Variants of a minibinder against a Flavobacteriaceae STAS/SEC14 protein

The target is a STAS/SEC14 domain-containing protein from Flavobacteriaceae.

Target sequence: MVSSFSVENKKDHLVIIVEGNYDYWEFLEYPQQILNTCKEHDCDKVLVDLSSVKSEEIALIELFFLGEKIAKILGKKIMLALIWKRESLSDFLVDVATNRSARLKVFDTVKRAEYWLLHQY

Starting minibinder sequence: MLSKKEQKELNAAVEKVAEPIAKEMGRLYKEGDSKEDDERYDILHAMVQGLLEAVKDNPEARRVIDRVFQKYFL

Here is the predicted structure of the unmutated complex.
């Protein structure tokens, strides 16, 4: 395991903090782990903070498959906000997932992410 | 640890395997609309995961796969 995954329940949403190194195979399993955690806490809104994850290079095809997996596993059932420094790669991930009906956005601050998760009417 | 020549040969072999997969996945992604097309896409998807696993410790080979998929699929 090259990364760790901690959970805080804030009542109206979950906060998941991921630390360590990016690993494609480990991250490919995270959409299912997110879904399982949301079911355990009876919550359909989650903030996943990736700001402490270290990576040298993430292949574009890997981001495609990650976005595909997010959409397949989470779909419209779970609103997912990611904290990740904004780059063209994060825009690509969002595009892949949302073109497949996922409810996903990326933010560089927790405050903006929580606003989006909690003010969707 | 691969020599420069061995790395070049591996990259060529990886490209030769990846190219037809990427082309067919691209076609199915754009044109597929049947259960059979979905099954074919899933098989090819699994083959790509196998390729990525096989080269996970070889950054140059990983970049070859990524480049091929950018050209023909993405």
């Amino acid at each position: 395991m090259v990364s760790s995954f901690s959970v805080e329940n804030k009542k109206d949403h979950l906060v998941i903090i991921v630390e360590g190194n990016y690993d494609y195979w480990e991250f490919l399993e995270y959409p299912q782990q997110i879904l399982n955690t949301c079911k355990e806490h009876d919550c359909d809104k989650v903030l996943v903070d990736l700001s402490s994850v270290k990576s040298e290079e993430i292949a574009l095809i890997e981001l495609f498959f990650l976005g595909e997996k997010i959409a397949k596993i989470l779909g419209k059932k779970i609103m997912l906000a990611l904290i990740w420094k904004r780059e063209s790669l994060s825009d690509f991930l969002v595009d892949v997932a949302t073109n497949r009906s996922a409810r996903l956005k990326v933010f560089d601050t927790v405050k903006r992410a929580e606003y989006w998760l909690l003010h969707q009417y | 640890m691969l020599s420069k020549k061995e790395q070049k040969e591996l990259n060529a072999a990886v490209e030769k395997v990846a190219e037809p997969i990427a082309k067919e996945m691209g076609r199915l992604y754009k044109e597929g609309d049947s259960k059979e097309d979905d099954e074919r896409y899933d098989i090819l998807h699994a083959m790509v995961q196998g390729l990525l696993e096989a080269v996970k410790d070889n950054p140059e080979a990983r970049r070859v796969i990524d480049r091929v998929f950018q050209k023909y699929f993405l």

Every structure here is predicted, and every binding outcome is inferred from those models rather than measured.

The first mutant changes binder Glu53 to Lys, in helix 2, and comes out ahead in the prediction. The glutamate lies against target Trp25 and hydrogen-bonds to it, while the lysine keeps only the packing. The bond therefore seems dispensable, and a positive side chain may better suit an aromatic ring on a rather acidic target. Lys53 is carried forward in the running best.

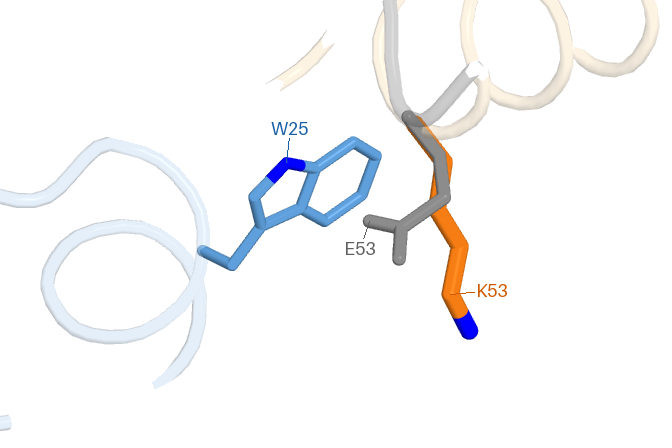
Binder Glu53 to Lys beside target Trp25, with the old side chain in gray, the new one in orange and the target in blue. Only one of the repeated predictions is pictured each time, with dashes for its possible hydrogen bonds; the description keeps to bonds found in a majority of the models.

Changing binder Leu52 to Phe, also in helix 2, is predicted to be strongly deleterious. Leucine sits against target Tyr24 and Phe65, whereas the new ring meets target Ile61 and Glu62, and binder Phe73 loses touch with that isoleucine. The ring probably fits the leucine's space poorly and has no polar group to offer the carboxylate.

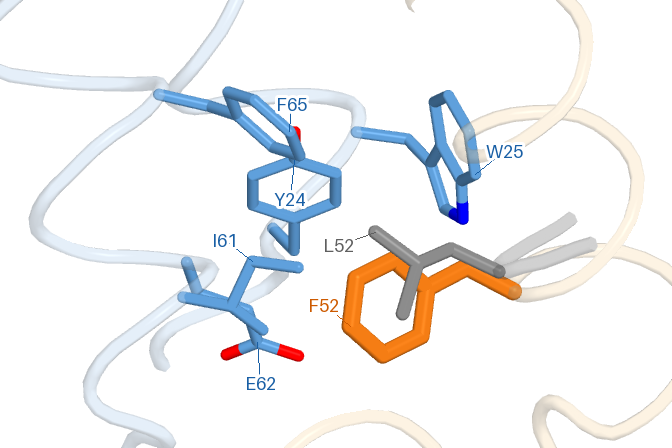
Binder Leu52 to Phe among target Tyr24, Trp25, Ile61, Glu62 and Phe65.

Binder Leu52 to Val falls far behind the running best in the prediction. Valine touches target Ala59 in place of the two aromatics. Binder Val48 picks up target Ile61, but binder Gln49 loses its hydrogen bond to target Tyr24 and binder Asp66 loses some packing. A short, beta-branched residue apparently cannot reach as leucine does.

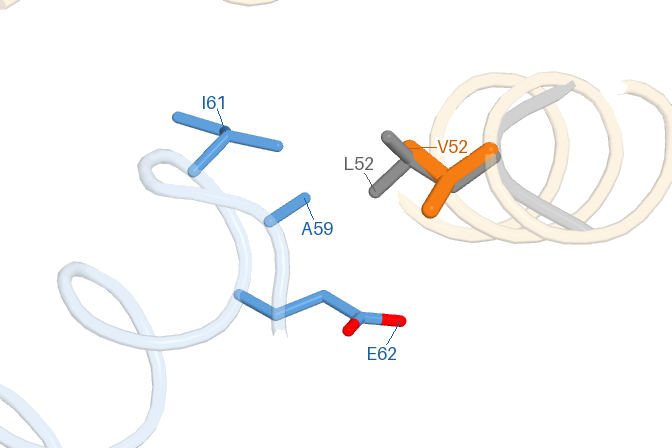
Binder Leu52 to Val near target Ala59, Ile61 and Glu62, with the old binder overlaid on the new pose.

In helix 3, binder Arg63 to Tyr is expected to reduce affinity. Arginine lies along target Glu57 and forms a salt bridge with it, while tyrosine finds no lasting partner. Losing the charge pair with this target loop is the likely cost, despite some added packing elsewhere.

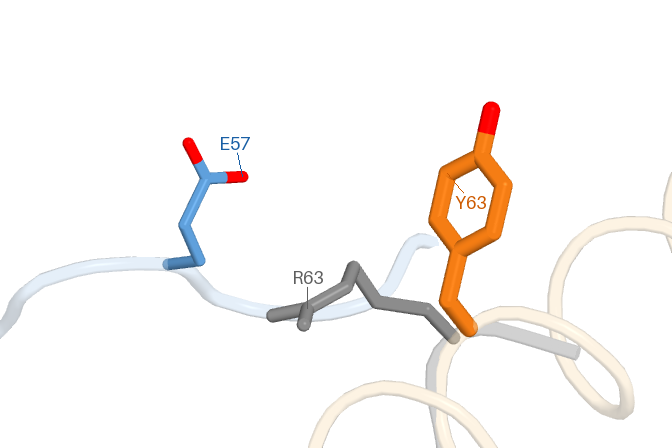
Binder Arg63 to Tyr with target Glu57.

The next mutant combines binder Leu52 to Tyr with Asp66 to Trp, in helix 3, and is predicted to destabilize the complex. Tyrosine contacts target Tyr24, Trp25 and Ile61 and hydrogen-bonds to target Glu62. Tryptophan reaches target Phe64 and Phe92 but gives up the aspartate's hydrogen bonds to the backbone of target Leu60 and Ile61. The binder shifts, and its His45 leaves target Phe65 and Glu68. The lost backbone bonds are a plausible cause, though the two changes are not separated here.

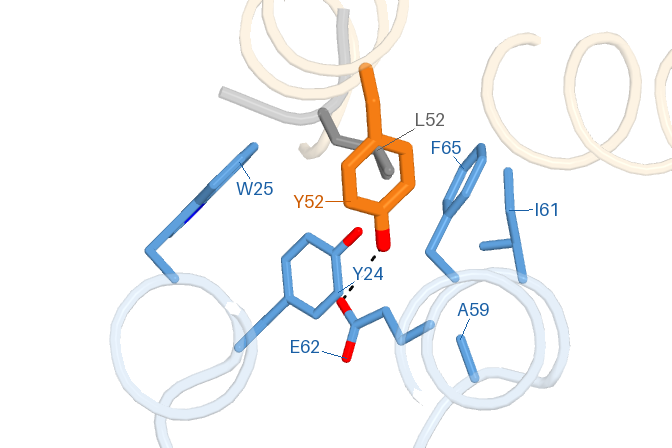
Binder Leu52 to Tyr among target Tyr24, Trp25, Ile61, Glu62 and Phe65.

Binder Lys56 to Phe, in the loop after helix 2, comes out behind in the prediction. Lysine only grazes target Trp25, and phenylalanine makes fuller contact with it, so the contacts do not explain the result.

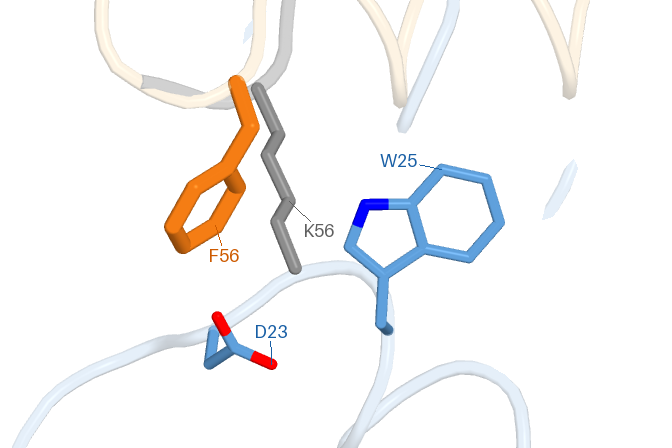
Binder Lys56 to Phe near target Asp23 and Trp25.

Together, binder His45 to Lys in helix 2 and Arg62 to Lys in helix 3 are expected to enhance affinity. Binder Lys45 stays against target Phe65 and turns a hydrogen bond with target Glu68 into a salt bridge. Binder Lys62 keeps the salt bridge to target Glu62 and adds packing against it, while binder Leu52 trades target Tyr24 for Ile61. Better pairing with the two glutamates may be responsible, but neither change can take the credit alone. Both join the running best.

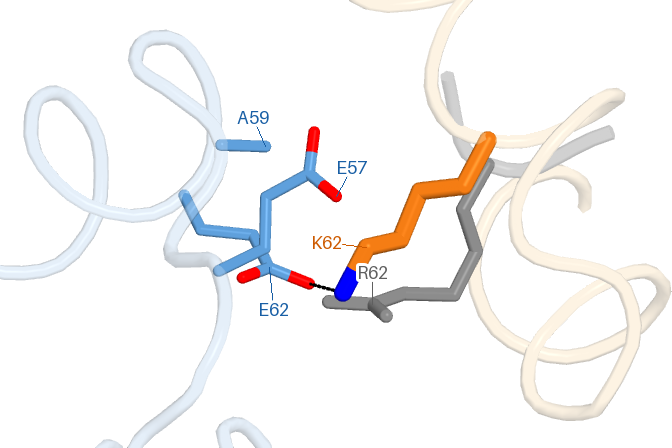
Binder Arg62 to Lys with target Glu57, Ala59 and Glu62.

A mutant with binder Gln49 to Lys, in helix 2, and Arg63 to Glu is predicted to destabilize the complex severely. Glutamine hydrogen-bonds to target Tyr24 and nestles among target Tyr24, Trp25 and Phe65, of which lysine retains only Phe65. Binder Glu63 loses the bridge to target Glu57 and may repel it. Binder Met25 also leaves target Phe65, and binder Tyr41 loses its hydrogen bond to target Glu68. Both changes could contribute.

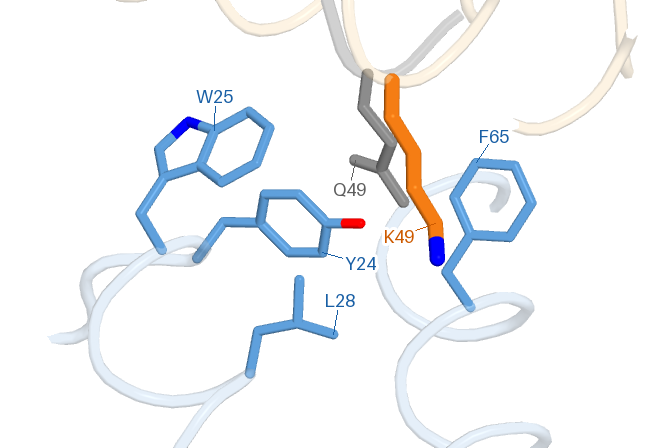
Binder Gln49 to Lys among target Tyr24, Trp25, Leu28 and Phe65.

Pairing binder Val48 to Ala with Gln49 to Leu, neighbors in helix 2, is expected to reduce affinity sharply. Alanine is too short to reach target Phe65 as valine does. Leucine keeps the glutamine's aromatic partners but cannot hydrogen-bond to target Tyr24. This mutant alone cannot tell us which loss matters more.

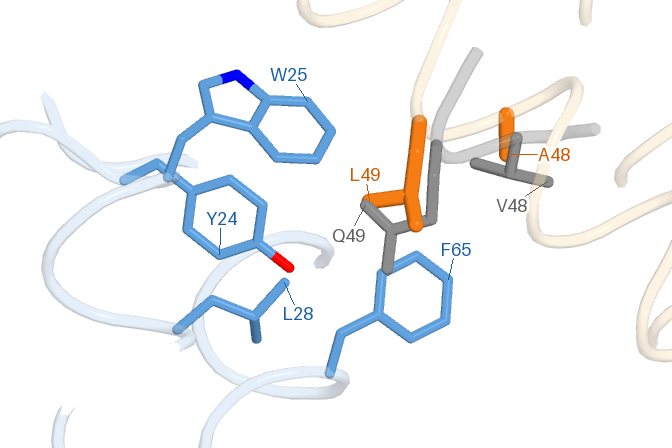
Binder Val48 to Ala and Gln49 to Leu with target Tyr24, Trp25, Leu28 and Phe65.

Binder Leu52 to Phe returns, now alongside Lys45 and Lys62, and comes out far behind in the prediction. Here leucine spans target Ile61 and Phe65, while phenylalanine holds only Ile61, and binder Gln49 and Lys62 also lose packing. In both backgrounds the ring forfeits target Phe65, which supports a mismatch of shape.

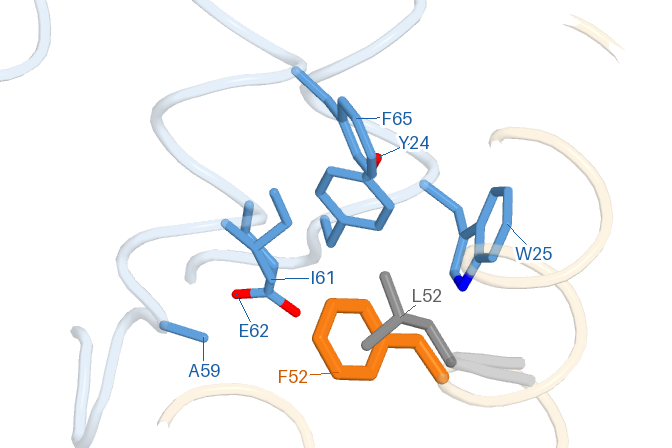
Binder Leu52 to Phe with target Tyr24, Trp25, Ala59, Ile61, Glu62 and Phe65.

The combination of binder Lys45 to Tyr and Phe73 to Met, in helix 3, is predicted to be neutral. Tyrosine remains on target Phe65 without the salt bridge to target Glu68, and methionine keeps target Phe64 but not Ile61. Packing around binder Tyr41, Gln49 and Leu52 rearranges too. The bridge seems not to be essential, although compensation could hide its value. Neither change is kept.

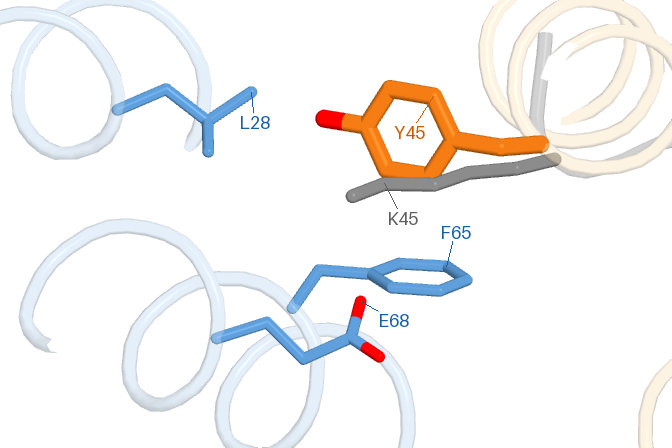
Binder Lys45 to Tyr near target Leu28, Phe65 and Glu68.

Binder Phe69 to Trp, in helix 3, leaves the expected affinity about the same. The larger ring extends from target Ile61 onto Leu60 and Phe64, but binder Leu74 loses those same two residues and binder Phe73 loses target Ile61. This looks like a redistribution of packing among neighbors, and the binder keeps Phe69.

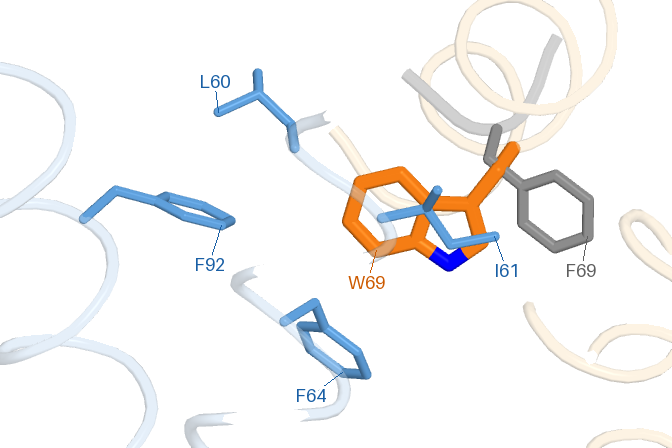
Binder Phe69 to Trp among target Leu60, Ile61, Phe64 and Phe92.

In helix 1, binder Ala22 to Leu is predicted to be beneficial. Alanine has no consistent contact with the target, and leucine merely brushes target Ile61. Elsewhere, binder Tyr41, Asp66 and Phe69 gain packing against target Glu68, Ile61 and Leu60 respectively, while binder Phe73 and Leu74 lose some. The effect may be indirect, with the larger side chain filling space between the binder's helices and adjusting how they meet the target. Leu22 enters the running best.

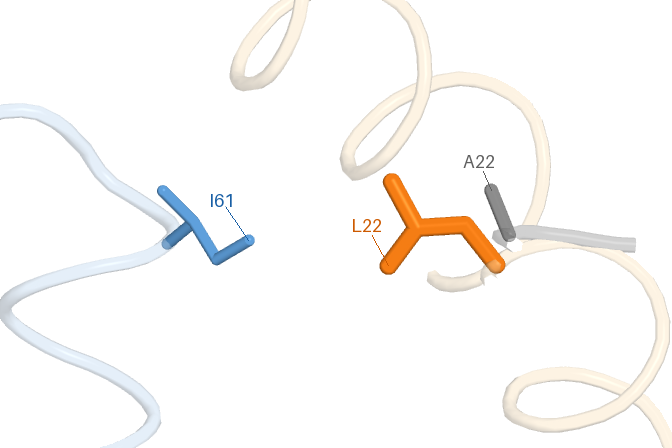
Binder Ala22 to Leu with target Ile61.

Changing binder Gln70 to Met, in helix 3, comes out level in the prediction. Both side chains rest on target Leu60, and binder Asp66 loses packing with target Ile61. A more hydrophobic residue seems to add little here, so the glutamine stays.

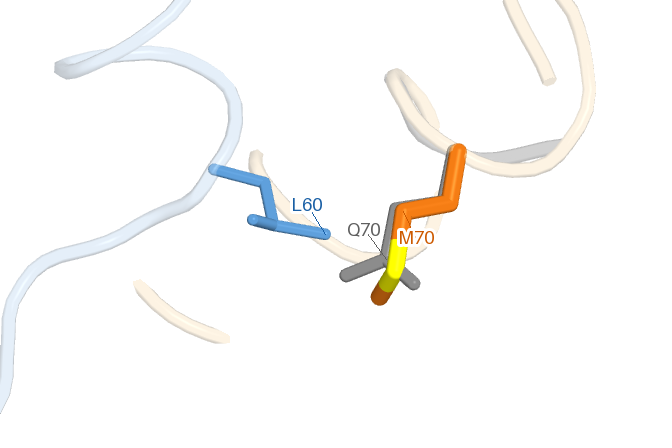
Binder Gln70 to Met beside target Leu60.

Binder Leu52 to Tyr, combined with Leu74 to Phe at the C-terminus, is predicted to be neutral and is not carried forward. Either terminal residue touches target Phe92. The tyrosine leaves target Phe65 but gains target Tyr24 and a hydrogen bond to target Glu62, while binder Arg63 loses its salt bridge. The hydroxyl may explain why tyrosine can be tolerated where phenylalanine is not, with its new bond offsetting the losses. That also casts suspicion on Trp66 in the earlier binder carrying Tyr52, though the backgrounds differ.

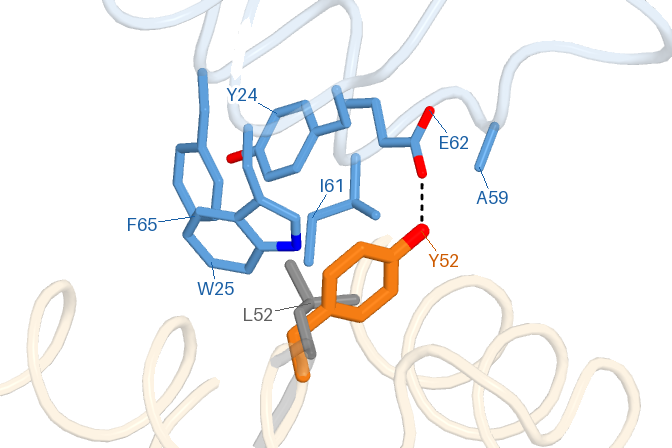
Binder Leu52 to Tyr with target Tyr24, Trp25, Ala59, Ile61, Glu62 and Phe65.

With binder Phe73 to His, affinity is expected to hold steady. Histidine meets target Phe64 just as phenylalanine does, suggesting that this position accepts a smaller, more polar ring. The running best is unchanged.

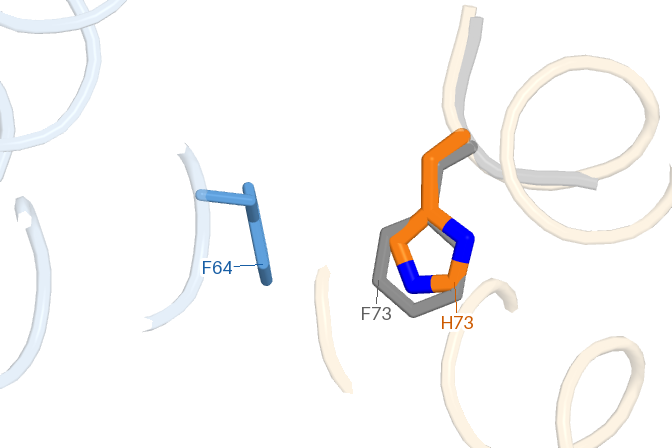
Binder Phe73 to His beside target Phe64.

Binder Gln49 to Met is predicted neither to stabilize nor to destabilize the complex, and is not kept. Methionine loses the hydrogen bond to target Tyr24, preserves the aromatic contacts and adds target Leu28. The bond thus appears replaceable when a flexible, uncharged side chain maintains the packing. The earlier binder with Ala48 and Leu49 may have suffered instead from the missing valine or from leucine's branched shape.

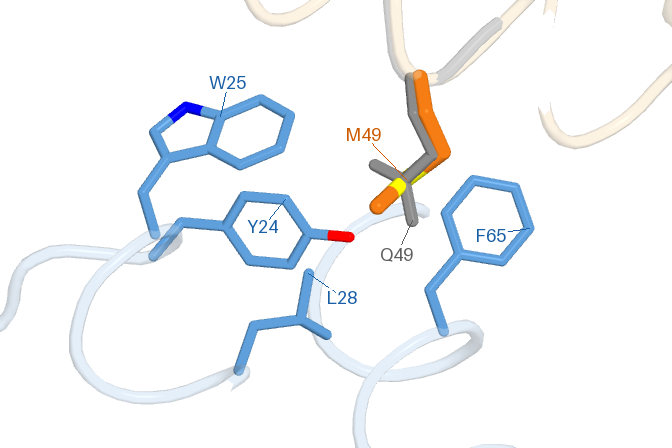
Binder Gln49 to Met among target Tyr24, Trp25, Leu28 and Phe65.

The best binder overall carries Ala22 to Leu, His45 to Lys, Glu53 to Lys and Arg62 to Lys. It comes out far ahead of the start in the prediction, and its interface is modelled with confidence.

Final sequence: MLSKKEQKELNAAVEKVAEPILKEMGRLYKEGDSKEDDERYDILKAMVQGLLKAVKDNPEAKRVIDRVFQKYFL

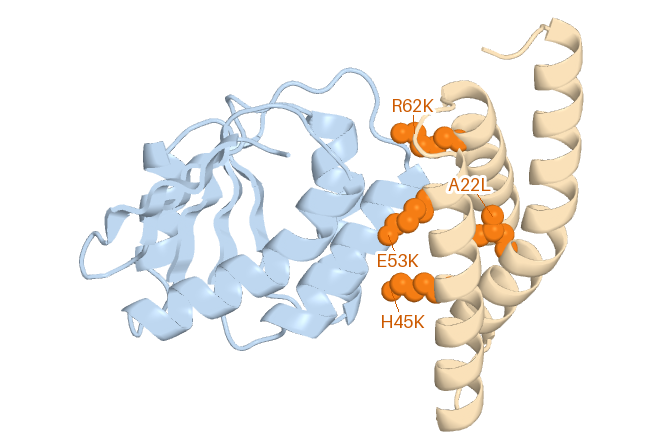
The whole final complex, with the target in pale blue, the binder in pale orange and the side chains that differ from the start as orange spheres.

Against this target, the predictions favor well-fitted hydrophobic packing bordered by positive charge. Binder Met25, Val48, Gln49 and Leu52 gather around target Phe65, with the last two also reaching target Trp25. Position 52 is sensitive to shape and favors leucine, with tyrosine tolerated in one pairing, while position 49 takes glutamine or methionine. Binder Lys45, Lys62 and Arg63 pair with target Glu68, Glu62 and Glu57, and lysine is preferred to glutamate at binder position 53.

In binder helix 3, the models favor keeping Asp66 on the backbone of target Leu60 and Ile61. Binder positions 69, 70, 73 and 74 cover target Leu60, Ile61, Phe64 and Phe92 and allow some choice of sizeable side chains, and leucine is favored over alanine at binder position 22. In the binder, the predictions argue against phenylalanine or valine at 52, tyrosine at 63 and phenylalanine at 56. From paired changes only, they also caution against alanine at 48, lysine or leucine at 49, glutamate at 63 and tryptophan at 66.